Editing a minibinder against a bacterial YaeQ family protein

The starting design is a helical minibinder of 76 residues that lays its second and third helices across the strands of its target, a bacterial YaeQ family protein. Every structure and binding outcome here is computed, not measured.

Target sequence: MPMALSATIYKANISLSNLSHNHYEDYSLTMAMHPSENEQRMMKRLLCFLLNASENLEFTRGLSTTEEPEIWERSLTGEILHWIEMGEPTLKRIKQAQGKARQVSVYTFNTNTYQEWFEKLKAKLSFKNLAIYYISNESNIELDSLCKKSMQLSCTIEDDSMYLSSDDVMISLKVEKLK

Starting binder: MTFKELIKKEIEDYVLEELKKNGVTSEDLISKALKAVLNIYKFLVKSGINSREEFYKALLEKGEKIARKIIEQARQ

Structure prediction before any mutation:
């Protein structure tokens, strides 16, 4: 067991209703919060999972390696069908993902920096297998307020709107497609 | 009971009847359908629709889509 890894384990049971894709499913997830992140970042990873939920979508070793995204979907033969990247990756990182996967999605969250990051990359991005999204919190409540060791959550997605809630708290999110 | 809660119950009953008429007996599928109705109910309550007619219409439309999808899943 590596001395540098001290992950905190969270459990999440989510009732997902994705109205845009007519997808209704329950998820029982075990999530690890990596020592290099906080609860807010882990909860952002959950958003990305739920927006792309499918039969073979899985969390990876993520922040413990540079060779994997944080989330991917693979075929039975190990081909990477969907590479899901978080943050503001470099062009080099995006090219790496594009070369390894049939589809790449990038989810970015930083209201203060994302426009400059995207504008610098925009002219250099010609890949047809790439989608880029910005997710903003439309509520006055921070996403990590939902975070507990054992979470019971409801999630509803329609068009560019995403709602994530517990019994006590509801958070409204907007998902904007940049590319 | 608010009018929104009464409408939720009515649409839950509608969805259950549609599933029953179409031979859906799986408790897992029925539970998914009812959870989806609840999720949409919460969404519509948050939206602030105050008209009884508008709230009913919105929830019924989504309830019909839920029922059709669950029946589809049951036949696979």
């Amino acid at each position: 067991m590596p001395m540098a890894l001290s992950a905190t384990i969270y459990k999440a049971n989510i009732s997902l209703s994705n109205l845009s894709h007519n997808h209704y499913e329950d998820y029982s997830l075990t999530m690890a919060m990596h020592p290099s992140e906080n609860e807010q970042r882990m909860m952002k990873r959950l958003l990305c999972f739920l927006l792309n939920a499918s039969e073979n979508l899985e969390f990876t070793r993520g922040l413990s390696t540079t060779e994997e995204p944080e989330i991917w979907e693979r075929s039975l033969t190990g081909e990477i069908l969907h590479w899901i990247e978080m943050g503001e990756p470099t062009l080099k990182r995006i090219k790496q993902a594009q070369g390894k996967a049939r589809q790449v999605s990038v989810y970015t969250f930083n209201t203060n920096t994302y426009q400059e990051w995207f504008e610098k990359l925009k002219a250099k991005l010609s890949f047809k297998n790439l989608a880029i999204y910005y997710i903003s919190n439309e509520s006055n409540i921070e996403l990590d307020s939902l975070c507990k060791k054992s979470m019971q959550l409801s999630c509803t997605i329609e068009d560019d709107s995403m709602y994530l809630s517990s019994d006590d708290v509801m958070i409204s999110l907007k998902v904007e497609k940049l590319k | 009971m608010t009018f929104k809660e009464l409408i939720k119950k009515e649409i839950e009953d509608y969805v259950l009847e549609e599933l029953k008429k179409n031979g859906v007996t799986s408790e897992d599928l029925i539970s998914k359908a009812l959870k989806a109705v609840l999720n949409i109910y919460k969404f519509l309550v948050k939206s602030g629709i105050n008209s009884r007619e508008e709230f009913y219409k919105a929830l019924l439309e989504k309830g019909e889509k839920i029922a059709r999808k669950i029946i589809e899943q049951a036949r696979q």

On binder helix 2, K32 and K35 pair with acidic target residues, N39 meets a cluster of serines, and A36, I40, F43 and K46 supply packing. Helix 3 contributes K62, I66 and K69. Each mutant is made from, and compared with, the best design so far, called the parent.

Following K32M, the binder is predicted to hold the target far less tightly. The parent's lysine forms a salt bridge with target E25, whereas the mutant has no reliable placement. Methionine is similarly long but uncharged, which suggests that the charge matters.

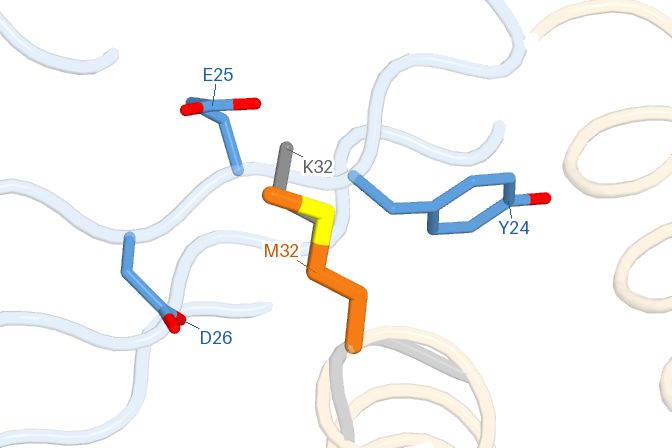
K32M is overlaid on the parent's pose near target Y24, E25 and D26, with the old side chain gray, the new one orange and target residues blue. Only one of the repeated predictions is pictured each time, with dashes for its possible hydrogen bonds; a bond that most other predictions lack is treated as absent in the text.

The modelled interface after N39D is much less stable. Binder N39 hydrogen-bonds to target S15, S17 and S154, including the backbone of S15. With aspartate, no dependable pose emerges, perhaps because this network needs the amide's ability to donate hydrogen bonds.

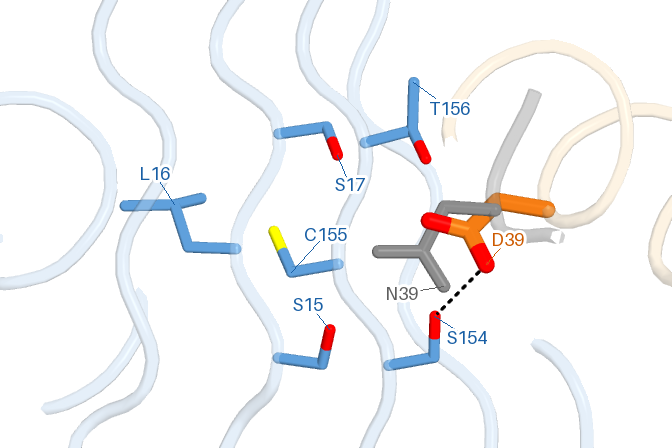
N39D is shown with target S15, S17 and S154.

If the binder undergoes I66Y, its complex is expected to form far less readily. The isoleucine on helix 3 rests against target Y24. The mutant's position is uncertain, and a bulky tyrosine may not fit the same space.

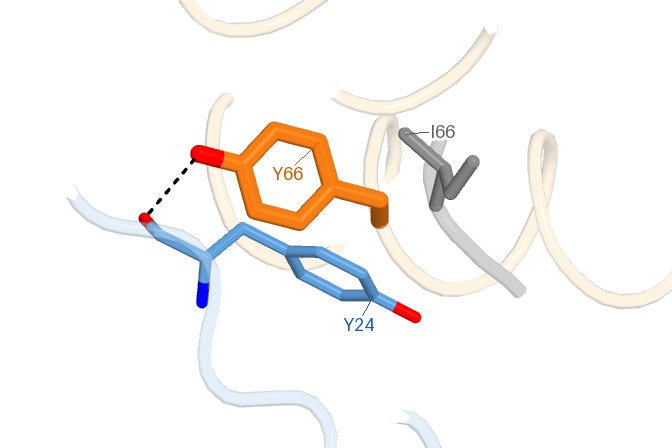
I66Y appears beside target Y24.

I66H is computed to be strongly unfavorable for binding. Packing against target Y24 again gives way to an unresolved pose. Together, the two substitutions suggest that this site prefers an aliphatic side chain to a ring bearing polar atoms.

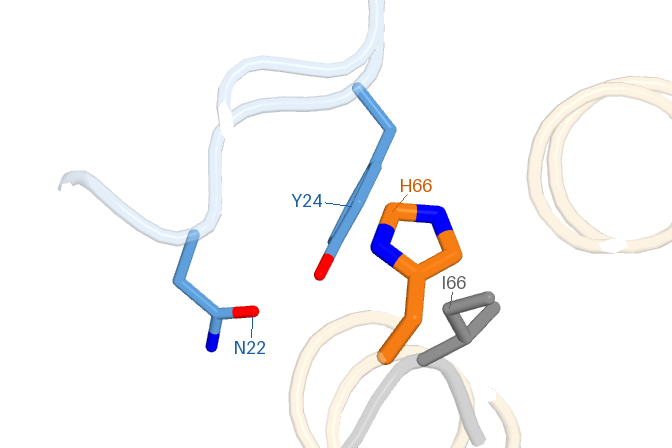
I66H is overlaid on the parent's pose near target N22 and Y24.

K35L marks a large predicted regression from the parent. The lysine pairs with target D26, and the leucine mutant cannot be placed with confidence. The adjacent acids on this target strand each seem to need a positive partner.

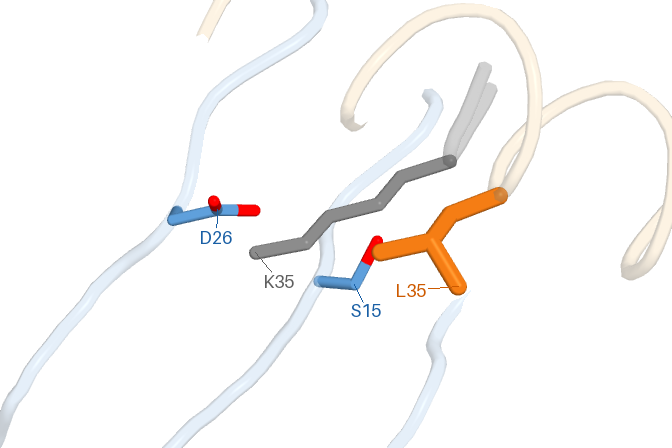
K35L is shown with target S15 and D26.

Following E12F, the binder is expected to bind much more weakly. Binder E12 lies on helix 1 and has no persistent contact with the target, yet the mutant lacks a convincing pose. The contacts do not explain this result.

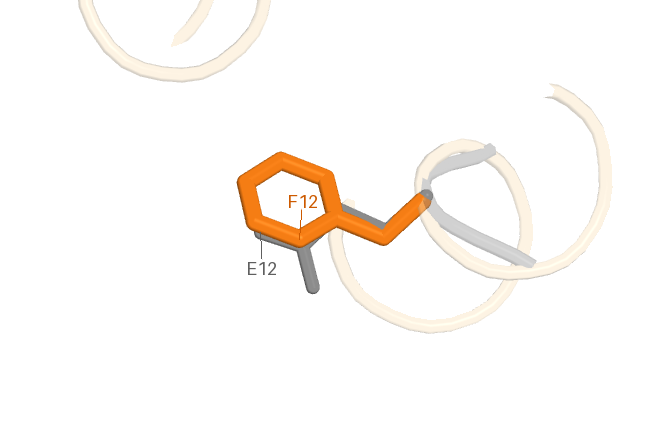
E12F is overlaid on the parent's pose, with no target residue close enough to draw.

The interface after K62V is predicted to be far less stable. From helix 3, the lysine lies against target L19 and forms a salt bridge with target E158. Short, neutral valine cannot make that bridge, which may be why the mutant's placement is unclear.

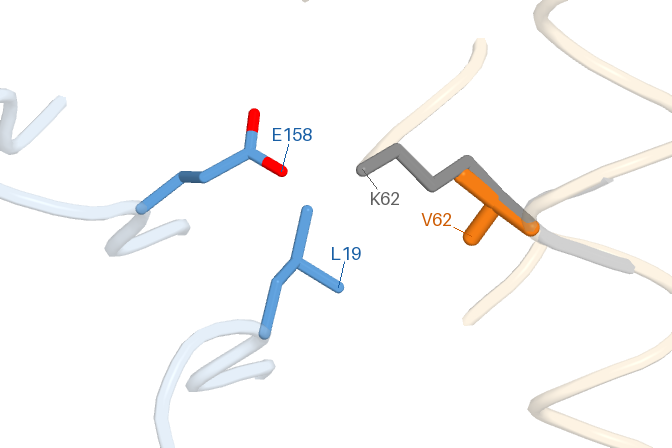
K62V is overlaid on the parent's pose near target L19 and E158.

With K69D, the complex is expected to form more readily, and this mutant becomes the parent. Aspartate keeps the lysine's packing against target N22 and Y24 and adds a hydrogen bond to Y24, a plausible source of the gain. Elsewhere, binder K65 gains a hydrogen bond to the backbone of target L19, and binder K32 packs against target E25.

The edit has apparent costs too. Binder N39 loses a hydrogen bond to target S15, binder F43 and K62 lose packing against target T156 and L19 respectively, and binder D28 approaches the like-charged target D26.

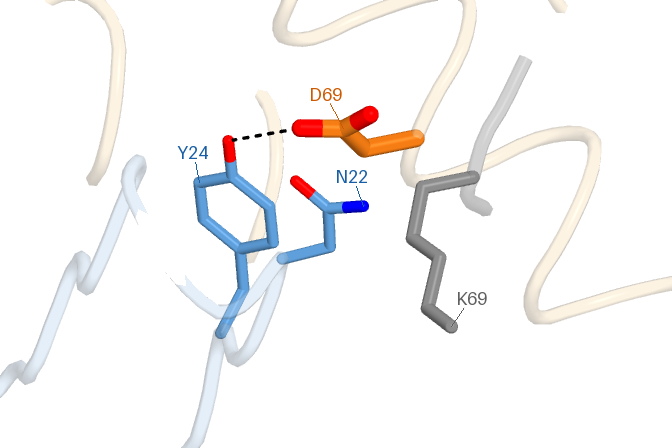
K69D appears beside target N22 and Y24.

A36E is predicted to be highly unfavorable for binding. The small alanine on helix 2 sits against target Y24, while the mutant has no trustworthy pose. Glutamate probably brings too much bulk to a close fit, along with a charge that is costly to bury.

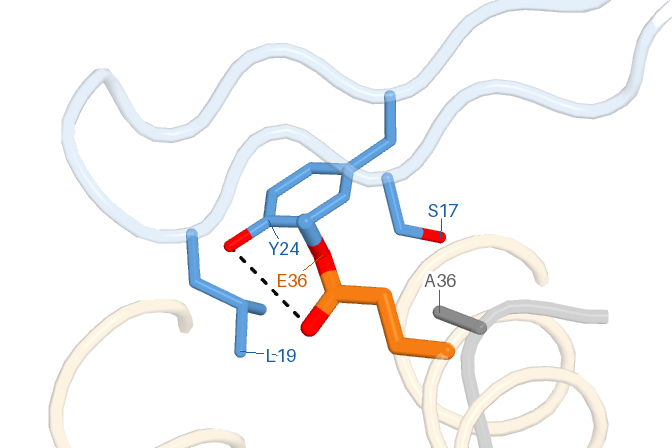
A36E is shown with target S17, L19 and Y24.

I40G is a computed step back from the parent. Isoleucine packs against L19 in a target loop, whereas glycine only grazes target T156. Lost hydrophobic contact is the likely cause, and glycine may also loosen helix 2.

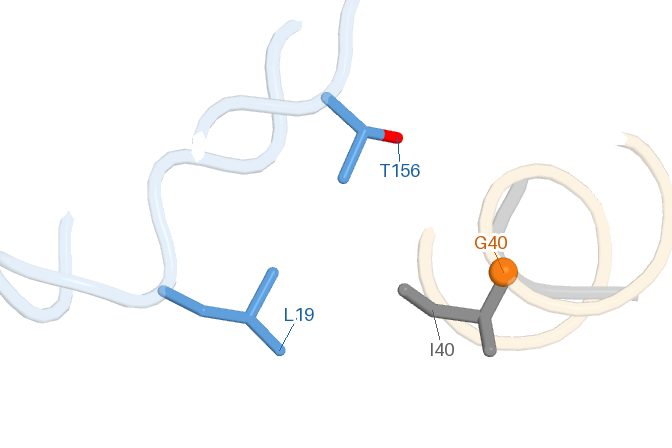
I40G is shown with target L19 and T156.

Following K65E, the binder is predicted to bind far less tightly. In the parent, this helix 3 lysine lies along target L19 and hydrogen-bonds to its backbone and to target N22. The mutant's pose is uncertain. Glutamate cannot replace lysine as a hydrogen-bond donor and may be repelled by nearby target E158.

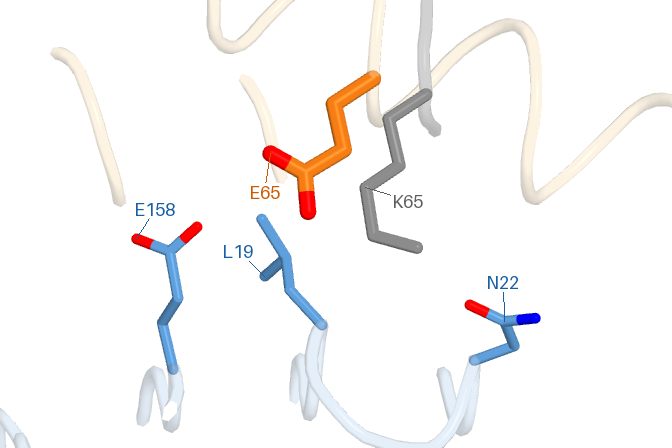
K65E appears with target L19, N22 and E158.

The modelled interface after N39I is much less stable. The current parent's asparagine hydrogen-bonds to target S154, while isoleucine merely rests against it. Read alongside N39D, this suggests that the serine cluster wants a partner that is both polar and neutral.

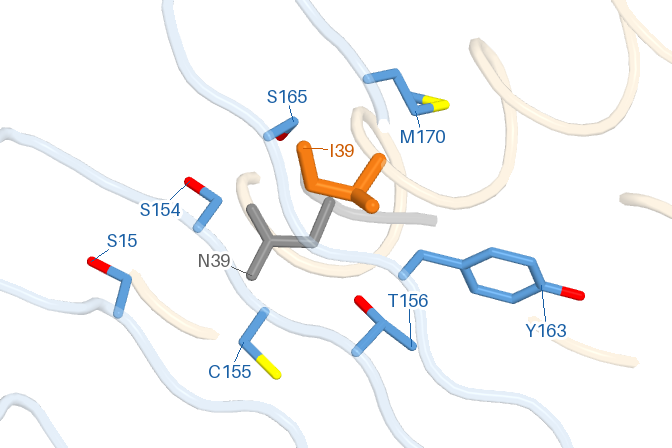
N39I is shown with target S15, S154, T156 and Y163.

If the binder undergoes K46W, its complex is predicted to form far more readily. The lysine on helix 2 contacts target M170, while tryptophan covers both M170 and S172 of the target. Its broad ring plausibly offers the methionine a better hydrophobic surface. Binder N39 also regains its hydrogen bond to target S15, binder K42 gains one to target S154, and binder D28 is no longer close to target D26. K46W joins K69D in the parent.

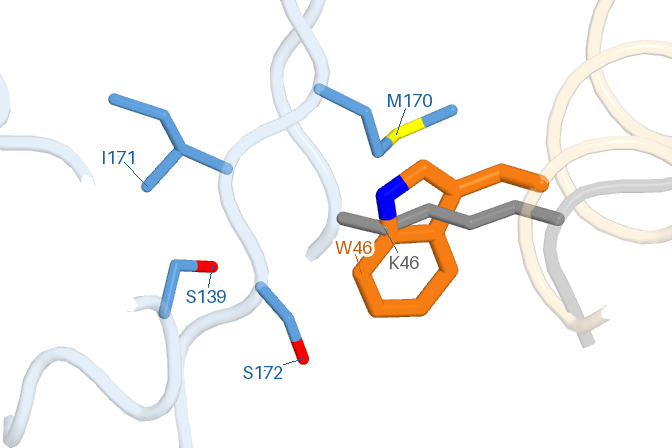
K46W appears beside target M170 and S172.

A36L is computed to be very unfavorable for binding. Alanine's contact with target Y24 gives way to an ill-defined pose. Since greasy leucine and charged glutamate both fare badly, size is the likeliest limit here.

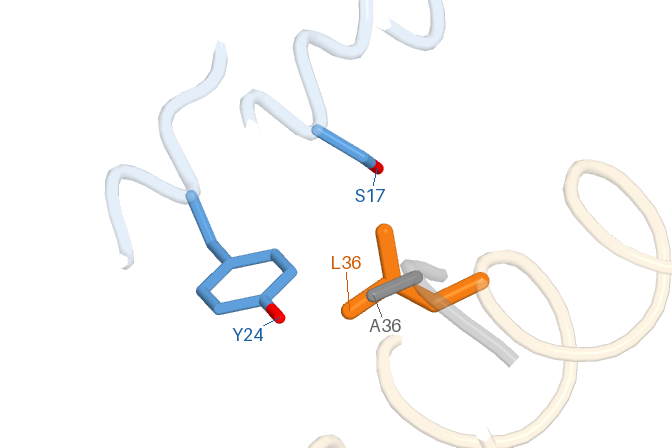
A36L is shown with target S17 and Y24.

D69M represents a steep predicted decline from the parent. Aspartate touches target N22 and Y24 and hydrogen-bonds to the latter, but the methionine mutant cannot be reliably positioned. Its largely nonpolar side chain is probably a poor substitute in that bond.

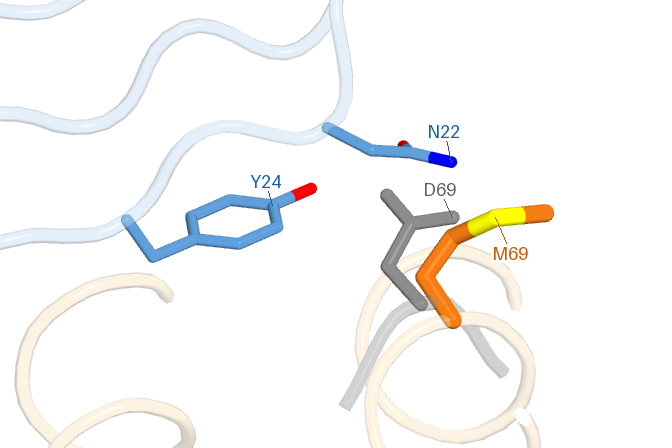
D69M appears beside target N22 and Y24.

Following D69L, binding is expected to be much weaker. Leucine packs against target L19 and N22, and its backbone hydrogen-bonds to N22, but aspartate's contacts with target Y24 disappear. Binder K65 trades its hydrogen bond to the target L19 backbone for a salt bridge with target E158, while binder K32 and I40 lose packing against target E25 and L19 respectively. The new contacts apparently do not repay the losses.

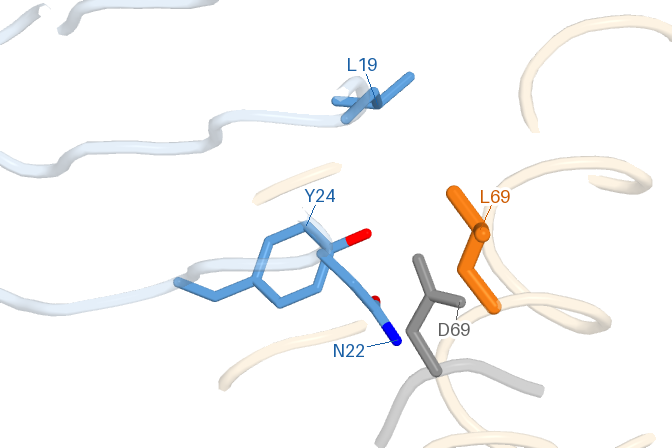
D69L is shown with target L19, N22 and Y24.

The interface after D69V is predicted to be far less stable. Valine keeps the packing against target N22 and Y24 but lacks the hydrogen bond. Binder K32 and I70 also lose contact with target Y24, and binder K65 stops packing against target L19. Of the residues tried at this position, only aspartate shows the bond to Y24, which supports the inference that it matters.

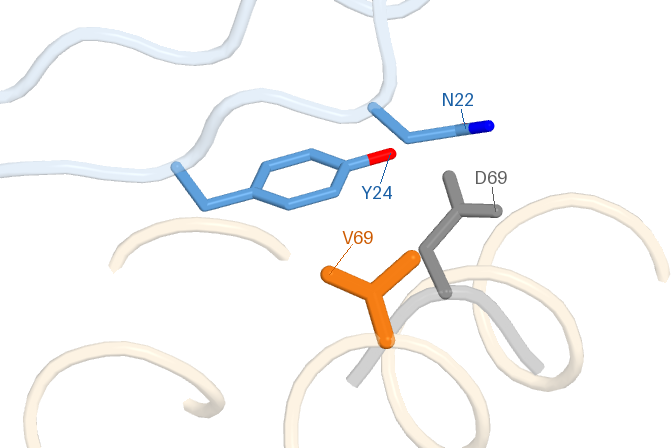
D69V appears beside target N22 and Y24.

F43L is predicted to be favorable for binding, and the edit is kept. Both phenylalanine and leucine pack from helix 2 against target Y163, so the contacts do not explain the gain. The smaller side chain may simply fit more comfortably.

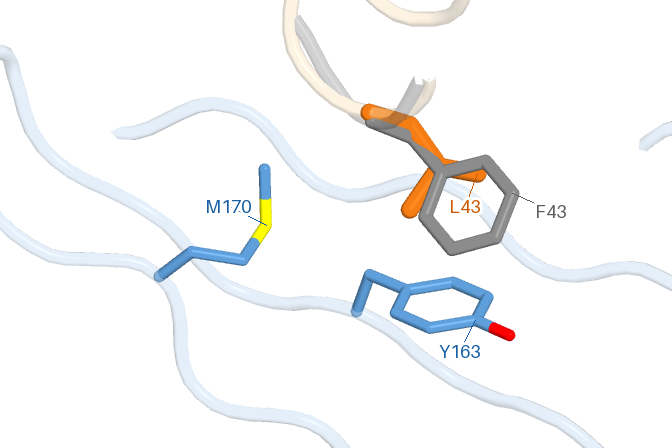
F43L is shown with target Y163 and M170.

The best design in the series carries F43L, K46W and K69D. It has a confidently modelled interface and is predicted to bind far better than the start.

Final binder: MTFKELIKKEIEDYVLEELKKNGVTSEDLISKALKAVLNIYKLLVWSGINSREEFYKALLEKGEKIARDIIEQARQ

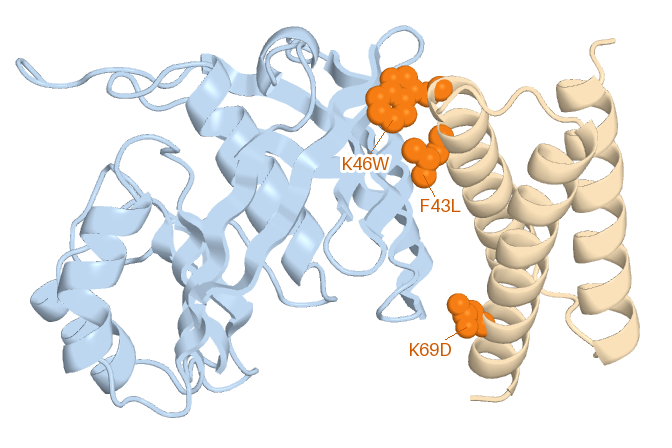
The final complex is shown with the target pale blue, the binder pale orange and the side chains that differ from the start as orange spheres.

Against this target, the predictions favor a helix 2 whose chemistry changes along its length. Binder K32 and K35 supply positive charge for target E25 and D26. Binder A36 stays small against target Y24, and binder I40 gives target L19 a hydrophobic partner. The neutral amide of binder N39 serves the target's serines, joined at S154 by binder K42. Further along, a medium aliphatic side chain at binder position 43 suits target Y163, and a broad aromatic one at 46 suits target M170 and S172.

On helix 3, they favor binder K62 for target E158, binder K65 for target L19 and N22, and aliphatic I66 and I70 with hydrogen-bonding D69 around target Y24. They argue against removing the positive charge at binder positions 32, 35, 62 or 65, enlarging A36, replacing the amide of N39, trimming I40 to glycine, placing a polar ring at 66 or making 69 nonpolar. Phenylalanine at binder position 12 is also disfavored, even though that site lies outside the modelled interface.